# Editing an antibody Fv against a bacterial phosphatase-domain protein

The target is a bacterial phosphotyrosine protein phosphatase I domain-containing protein.

Target sequence: MKVLFVCTANKLRSPTAEDVFKDYPGVKAVSAGTDAEAPRPLTKELVASADLIFAMEPHHRDRIRKKYKQRPADARIITLHIPDEYERGDPALVALLKEKVEPRLVGSSTIP

Starting Fv, numbered sequentially along each chain: VH: QITLKESGPTLVKPTQTLTLTCTFSGFSLNTDGILLSWIRQPPGKALEWLASISSDDGKDYNPSLKSRLTVTKDTSKNQVVLTMTNMDPVDTATYYCARETIIGLDYWGQGTLVTVSS VL: DIQMTQSPSSLSTSVGDRVTITCRASQDISKYLAWYQQKPGKAPKLLIYDASKLQSGVASRFSGSGSGTDFTFTISSLQPEDVATYFCQQYNVDPLTFGQGTKLEIK

Modelled complex:
């Protein structure tokens, strides 16, 4: 299962998410940024090939929907609402990512 | 217990606007990754997806009907409202609301039959 | 838009028989296919998601398989309460699209 994490700069939040989930069973985690100067800029190939997309904020989700016609259905583009307030690898950020992302990786209908 | 229920008029005249309300319980539309979707089924025909709305007020519409559809929500009331303009007899169908997640449409309302006739 | 084509359109068979329904997508939808049961006068009920995964509370006689464009739904031993119309649905991309349904009856 290919999982794409998206933030603006691809330096803090989305690379942390990639690091946290890269060893998760059955998951191939990748991160990208909406900024053209990001270490990995978002591309139509990354969006079209993703099974799940996690956007850190609503404006990242909106950018994906506006720019990429070939994309997963909206239910598989999930906004985490994680603000740009964390350093890379921050334990608080890691805890939030696990809390918000792991329930979506099991494919269960038990979401509250 | 997750439940959804559609409410609104059962008879609408051609050219009128249909307004349907979905009232749901047992989940919140404030939860990321949950959408509320509208689907219709003309008598004896296939189901047709109409629109979806997410917690972030993200809206998506069936392109063939987009100019006629509006979906809105009131998360404090656990309600989603569908508006469909310029109704025609071919729009006669049972209208459903359903919860949409990464596993599809996992819970549906009972549906409401809307007849469009002079 | 992705067209979903089911076969057969209707089926009449006996209690205890194995039932097979197929669904074909007009383009690759990966595993993002669901199967629904709809009894007369009732809303659809989700049975199978991700092509092969059984929804919670659904009887184990129901199963699904396939990926890409060709999918199969099976009832291993038909029960009287399984009289219904069965729909496939893709959720790989929007707009979400449904098969035309298969009406299942008992002889």
């Amino acid at each position: 299962m290919k999982v794409l994490f998206v933030c603006t700069a691809n330096k803090l939040r989305s690379p942390t998410a990639e690091d946290v989930f890269k060893d998760y069973p059955g998951v191939k985690a990748v991160s990208a940024g909406t900024d053209a100067e990001a270490p990995r800029p978002l591309t139509k190939e990354l969006v079209a090939s993703a099974d799940l997309i996690f956007a850190m904020e609503p404006h990242h989700r909106d950018r994906i929907r506006k720019k990429y016609k070939q994309r997963p259905a909206d239910a598989r583009i999930i906004t985490l609402h994680i603000p740009d307030e964390y350093e890379r690898g921050d334990p608080a950020l890691v805890a939030l990512l696990k809390e918000k992302v792991e329930p979506r990786l099991v494919g269960s209908s038990t979401i509250p | 217990q997750i439940t959804l229920k559609e409410s609104g008029p059962t008879l609408v005249k051609p050219t009128q606007t249909l307004t349907l309300t979905c009232t749901f319980s047992g989940f919140s539309l404030n939860t990321d990754g949950i959408l509320l979707s509208w689907i219709r089924q003309p008598p004896g025909k296939a189901l047709e997806w109409l629109a979806s709305i997410s917690s972030d007020d993200g809206k998506d519409y069936n392109p063939s009907l987009k100019s006629r559809l509006t979906v809105t929500k009131d998360t404090s009331k656990n309600q989603v409202v569908l508006t469909m303009t310029n109704m025609d007899p071919v729009d006669t169908a049972t209208y459903y609301c359903a919860r949409e997640t990464i596993i599809g449409l996992d819970y549906w309302g009972q549906g409401t039959l809307v007849t469009v006739s002079s | 838009d992705i067209q979903m084509t089911q076969s057969p359109s209707s089926l009449s068979t006996s209690v205890g028989d194995r039932v097979t329904i197929t669904c074909r997508a007009s383009q690759d939808i990966s595993k993002y296919l669901a199967w629904y049961q709809q009894k007369p006068g009732k809303a659809p009920k989700l049975l199978i998601y991700d092509a092969s995964k059984l929804q919670s509370g659904v009887a184990s006689r129901f199963s699904g398989s396939g990926s890409g464009t060709d999918f199969t739904f099976t009832i291993s031993s038909l029960q009287p309460e399984d009289v219904a119309t069965y729909f496939c649905q893709q959720y790989n991309v929007d707009p979400l699209t449904f098969g035309q349904g298969t009406k299942l009856e008992i002889k």

All structures and binding effects here are computed and would need confirming by experiment.

## Contacts around target Asp51 and Arg76

The first candidate is heavy-chain E100K/light-chain Y32R. Glu100 rests against target Ala75, while Tyr32 hydrogen-bonds to target Asp51 and lies against target Arg76. The pair would seem to lower predicted affinity, so the starting design remains the current lead. Lys100 keeps its contact, and Arg32 forms a salt bridge with target Asp51, but repulsion from nearby target Arg76 may outweigh that gain.

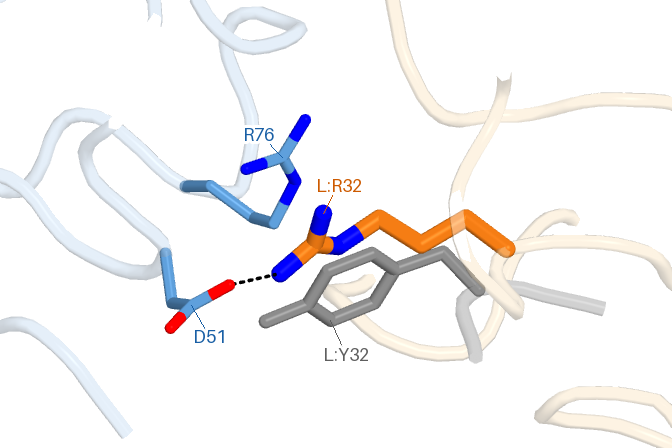
Light-chain Y32R beside target Asp51 and Arg76, with the old side chain gray, the new one orange and target residues blue. Throughout, dashed lines are the polar contacts of just the one model drawn; the text counts only contacts that most of the models share.

Heavy-chain D60S/light-chain Y32H changes the same tyrosine, along with an aspartate that sits against target Asp74. Predicted affinity improves, and this becomes the current lead. Ser60 hydrogen-bonds to target Asp74, and His32 preserves the tyrosine's contacts. Relief of repulsion between the aspartates is a plausible reason, though neither edit is tested alone.

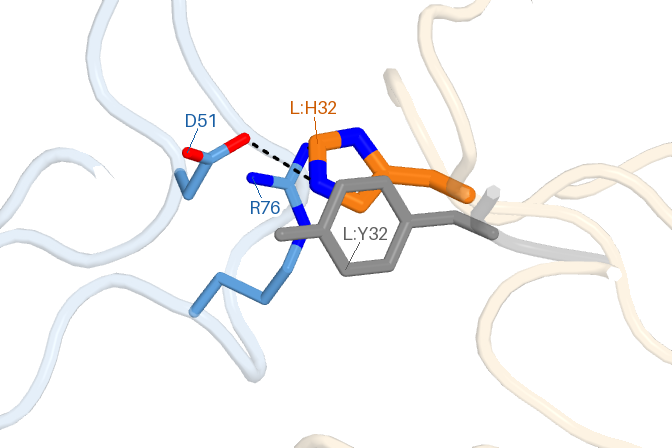
Light-chain Y32H with target Asp51 and Arg76.

## The heavy-chain loops and the neighboring light chain

In heavy-chain G33I/light-chain Y49F, Gly33 only grazes target Ile78 and Arg104, while framework Tyr49 hydrogen-bonds to the backbone of target Gly107. The prediction is weaker binding, and the edits are dropped. Ile33 meets target Ile78, Arg104 and Ile111, but Phe49 lacks the bonding hydroxyl. Heavy-chain Asp32 and Asp56 also lose hydrogen bonds, so the added packing may not repay the polar losses.

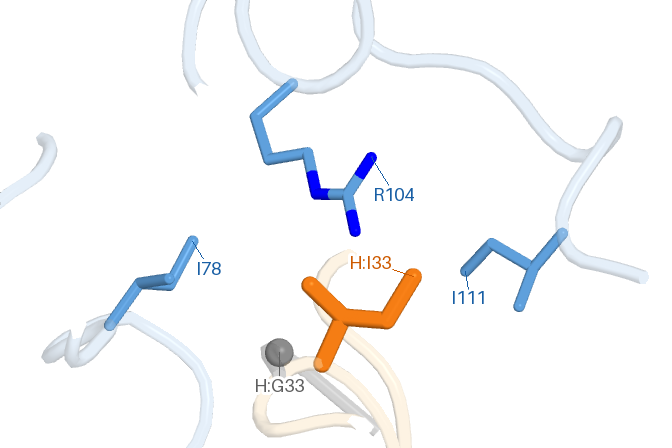
Heavy-chain G33I with target Ile78, Arg104 and Ile111.

Heavy-chain D56S/light-chain V93Y replaces an aspartate that salt-bridges target Arg61 and hydrogen-bonds to target Thr79, and a valine that skims target Arg71, Ala73 and Arg76. This candidate is predicted to perform worse than the current lead. Tyr93 settles against target Gln70 and Arg71, which probably cannot offset the polar interactions that Ser56 gives up.

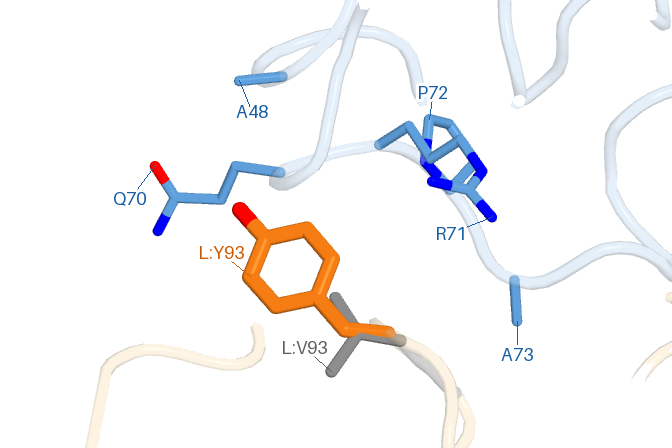
Light-chain V93Y with target Gln70, Arg71, Pro72 and Ala73.

## CDR-L3 and the heavy chain around target Ala73 to Arg76

Next is heavy-chain D106N/light-chain D94V. Asp106 scarcely reaches target Ser109. Asp94 contacts target Ala73 and hydrogen-bonds to the backbone of target Asp74, despite their like charges. The edits appear to leave computed affinity lower. Asn106 has no stable contact and Val94 retains only target Ala73, suggesting that the lost hydrogen bond is worth more than the repulsion removed.

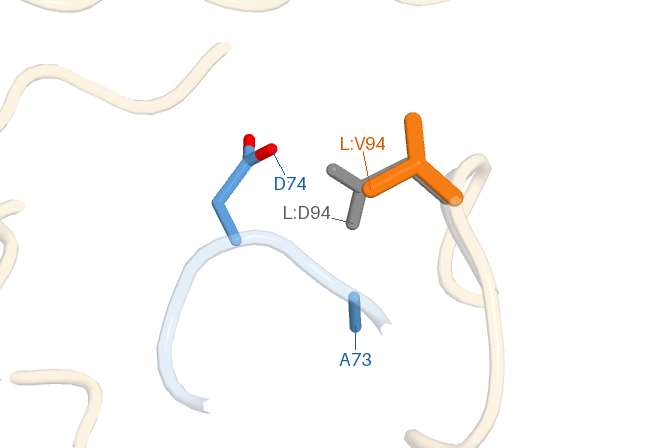
Light-chain D94V with target Ala73 and Asp74.

Heavy-chain L35G/light-chain Y91N alters a leucine lying against target Asp74 and Ala75, and a tyrosine that touches target Arg76 and bonds to it through its own backbone. Predicted affinity is roughly retained, and the current lead stays. Asn91 keeps the backbone bond, which needs no aromatic ring. Gly35 loses contact, perhaps offset by a new salt bridge between heavy-chain Asp32 and target Lys100.

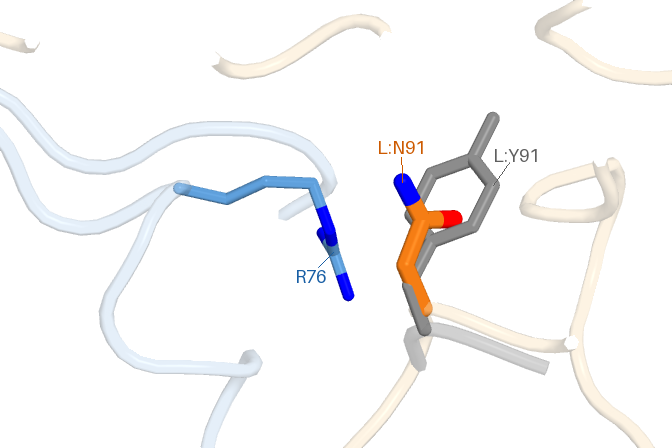
Light-chain Y91N with target Arg76.

Heavy-chain L35W/light-chain N92I changes that leucine together with an asparagine that hydrogen-bonds to the target Ala73 backbone and holds target Arg76 through both backbone and side chain. Modelled binding is far weaker, and the complex cannot be placed reliably. Tryptophan may be too bulky and isoleucine cannot make the side-chain bond, but the two effects are not separable.

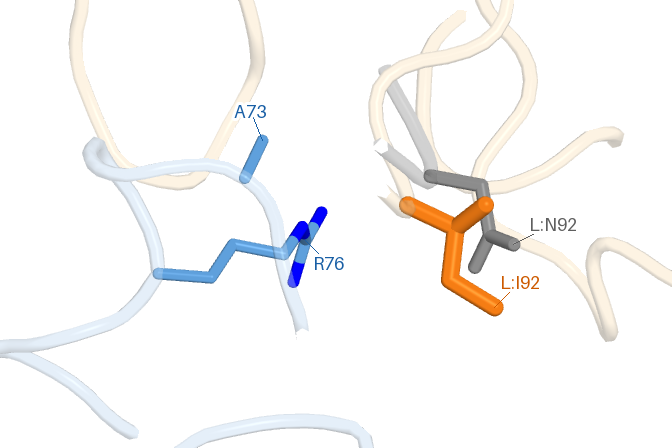
Light-chain N92I with target Ala73 and Arg76.

Heavy-chain T101N/light-chain V93D involves marginal contacts: Thr101 with target Ala75, and Val93 with target Arg71, Ala73 and Arg76. The candidate is predicted to perform much worse than the current lead. Both new residues remain marginal, and heavy-chain Thr31 leaves target Pro112. These small changes do not explain so large a drop.

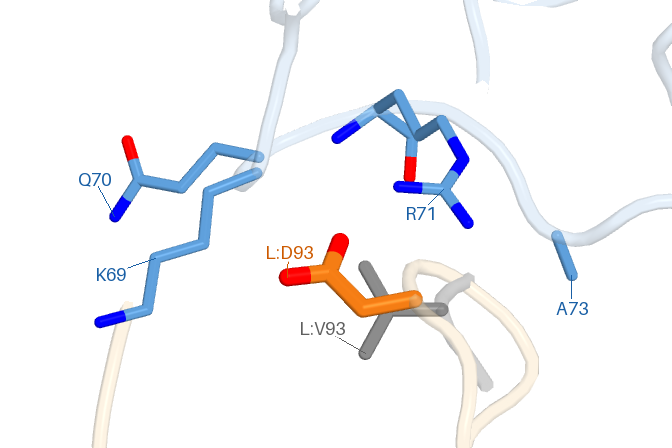
Light-chain V93D with target Lys69, Gln70, Arg71 and Ala73.

Heavy-chain L35F/light-chain Y91R returns to the leucine on target Asp74 and Ala75 and the tyrosine on target Arg76. It would seem to leave predicted affinity about where it was, and is not carried forward. Phe35 reproduces the leucine's contacts and Arg91 keeps the backbone bond, again suggesting that the side chain at light-chain position 91 matters little.

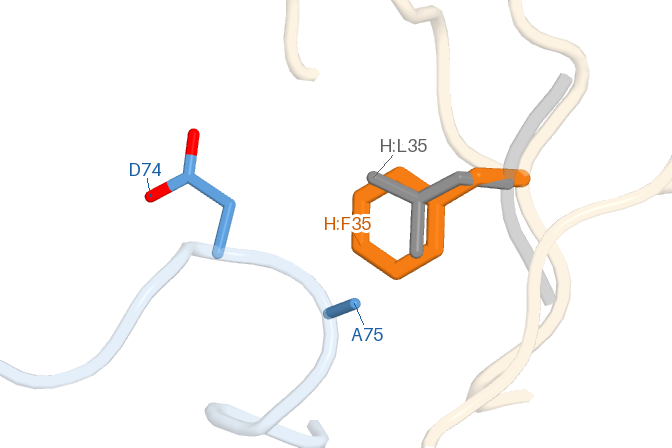
Heavy-chain L35F with target Asp74 and Ala75.

In heavy-chain K59D/S60R, the backbone of Lys59 initially bonds to target Arg65, and Ser60 bonds to target Asp74. Expected affinity holds about level, so the current lead is kept. Arg60 forms a salt bridge with target Asp74, while Asp59 makes no lasting contact. Gain and loss may cancel.

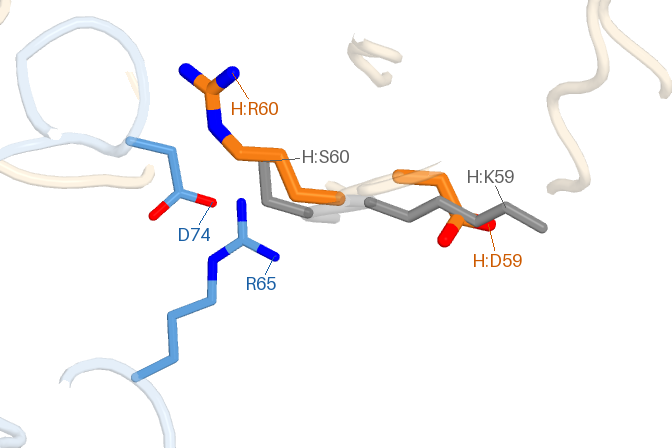
Heavy-chain K59D/S60R with target Arg65 and Asp74.

Heavy-chain L35E/light-chain H32Y replaces the leucine beside target Asp74 and Ala75, and reverts the histidine on target Asp51 and Arg76. The computed result is greatly weakened binding, with no dependable arrangement of the complex. Since the starting design accommodates Tyr32, the likelier cause is a glutamate placed beside acidic target Asp74.

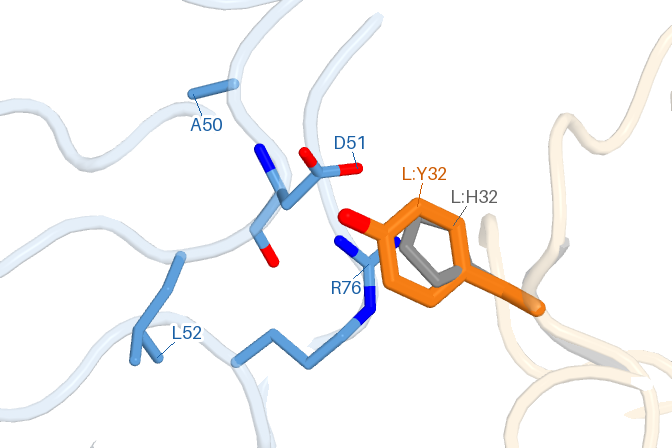
Light-chain H32Y, overlaid on the earlier design's structure, with target Ala50, Asp51, Leu52 and Arg76.

Heavy-chain L35K/light-chain L96F puts the opposite charge at the same heavy-chain site and enlarges a leucine that brushes target Ala73. This candidate is predicted to fare far worse than the current lead, and its binding geometry is uncertain. Heavy-chain position 35 may be too enclosed for either charge, although Phe96 could also contribute.

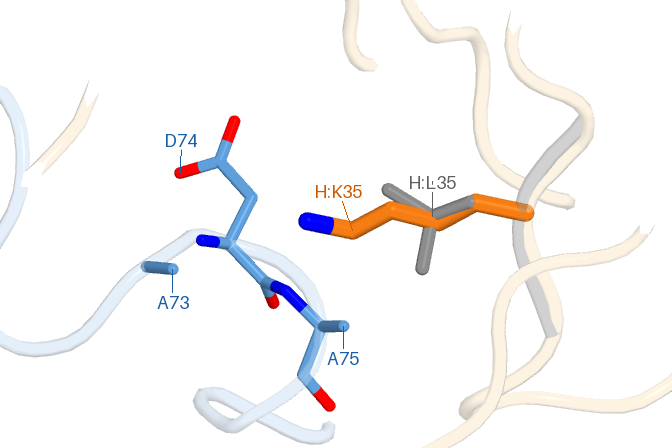
Heavy-chain L35K, overlaid on the earlier design's structure, with target Ala73, Asp74 and Ala75.

## CDR-H2 near target Arg61

Heavy-chain S54M/G58A changes residues at the fringe of target Arg61, with Gly58 also near target Arg65. The pair appears to raise predicted affinity and joins the current lead. Met54 reaches target Asp74, Ala58 stays peripheral, and heavy-chain Asp56 loses its hydrogen bond to target Thr79. The longer methionine may add useful packing, though alanine could also help by stiffening the loop.

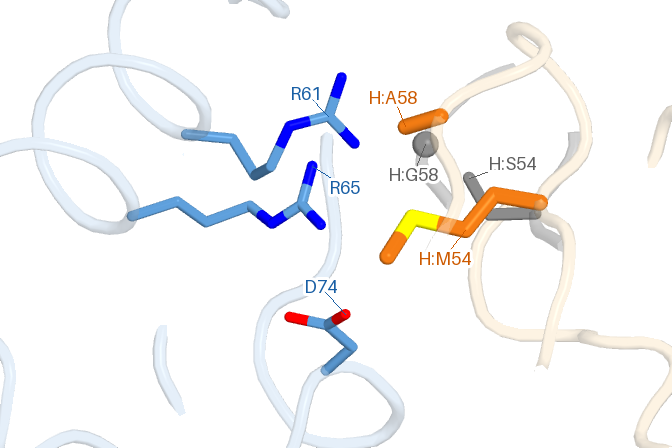
Heavy-chain S54M/G58A with target Arg61, Arg65 and Asp74.

## CDR-H3 and CDR-L3 at target Ala75 and Arg76

Heavy-chain E100I/I102S replaces the glutamate on target Ala75 and an isoleucine lying against target Arg76 and Arg104. Predicted affinity improves over the current lead, and both edits are kept. Ile100 still meets target Ala75, Ser102 makes only glancing contacts, and light-chain Tyr49 gains a hydrogen bond to the target Ser108 backbone. A nonpolar residue plausibly suits the target alanine better than glutamate or lysine, but the serine may share the credit.

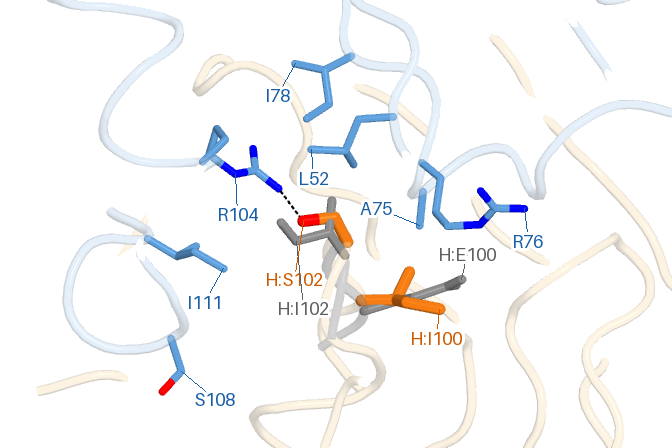
Heavy-chain E100I/I102S with target residues including Ala75, Arg76 and Arg104.

Light-chain N92V/D94H changes the asparagine bonded to target Ala73 and Arg76, and the aspartate bonded to the target Asp74 backbone. Binding is predicted to weaken sharply, and the edits are discarded. Val92 keeps the backbone bond to target Ala73 but releases target Arg76, and His94 touches target Ala73 and Asp74 without hydrogen bonding. These lost bonds are a likely cause, consistent with earlier edits at both positions.

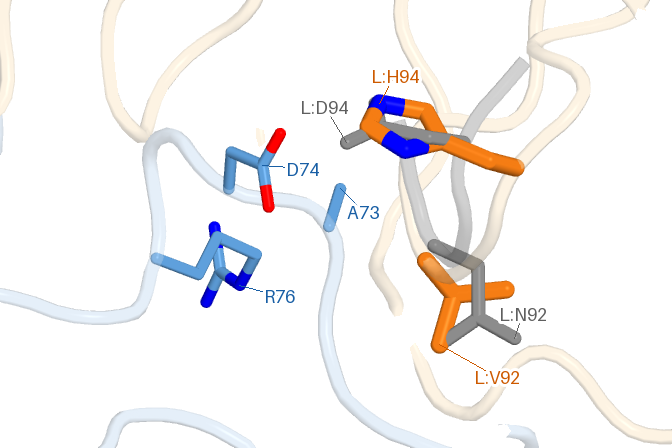
Light-chain N92V/D94H with target Ala73, Asp74 and Arg76.

## The whole interface

The best design carries heavy-chain S54M/G58A/D60S/E100I/I102S and light-chain Y32H. Its predicted binding is far better than that of the starting design, and its interface is modelled with confidence.

Final Fv: VH: QITLKESGPTLVKPTQTLTLTCTFSGFSLNTDGILLSWIRQPPGKALEWLASIMSDDAKSYNPSLKSRLTVTKDTSKNQVVLTMTNMDPVDTATYYCARITSIGLDYWGQGTLVTVSS VL: DIQMTQSPSSLSTSVGDRVTITCRASQDISKHLAWYQQKPGKAPKLLIYDASKLQSGVASRFSGSGSGTDFTFTISSLQPEDVATYFCQQYNVDPLTFGQGTKLEIK

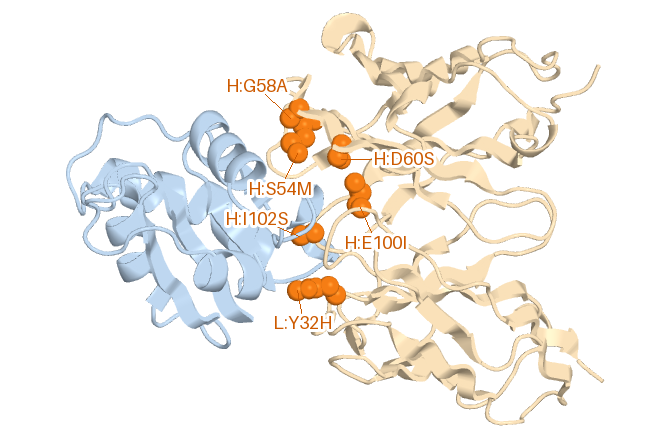
The final complex, with the target pale blue, the binder pale orange and side chains that differ from the start as orange spheres.

Because edits always come in pairs, preferences at single positions are inferences. The predictions favor a hydrogen-bonded light-chain hold on target Ala73 to Arg76, through Asn92, Asp94 and the backbone of the tolerant position 91. They also favor light-chain histidine over arginine at 32, valine at 93 and a tyrosine hydroxyl at 49.

On the heavy chain, they favor Asp56 facing target Arg61, while the unedited Asp32 engages target His81, Lys100 and Arg104. Around target Asp74 and Ala75, the preferred heavy-chain residues are nonpolar at 35, 54 and 100, with a hydrogen-bond donor at 60. Small residues accompany these at 33, 58 and 102.

The largest predicted losses argue against charge or tryptophan at heavy-chain 35, nonpolar replacements for light-chain Asn92, and the heavy-chain T101N/light-chain V93D pair. Overall, the predictions favor added packing that leaves the central hydrogen bonds and salt bridges intact.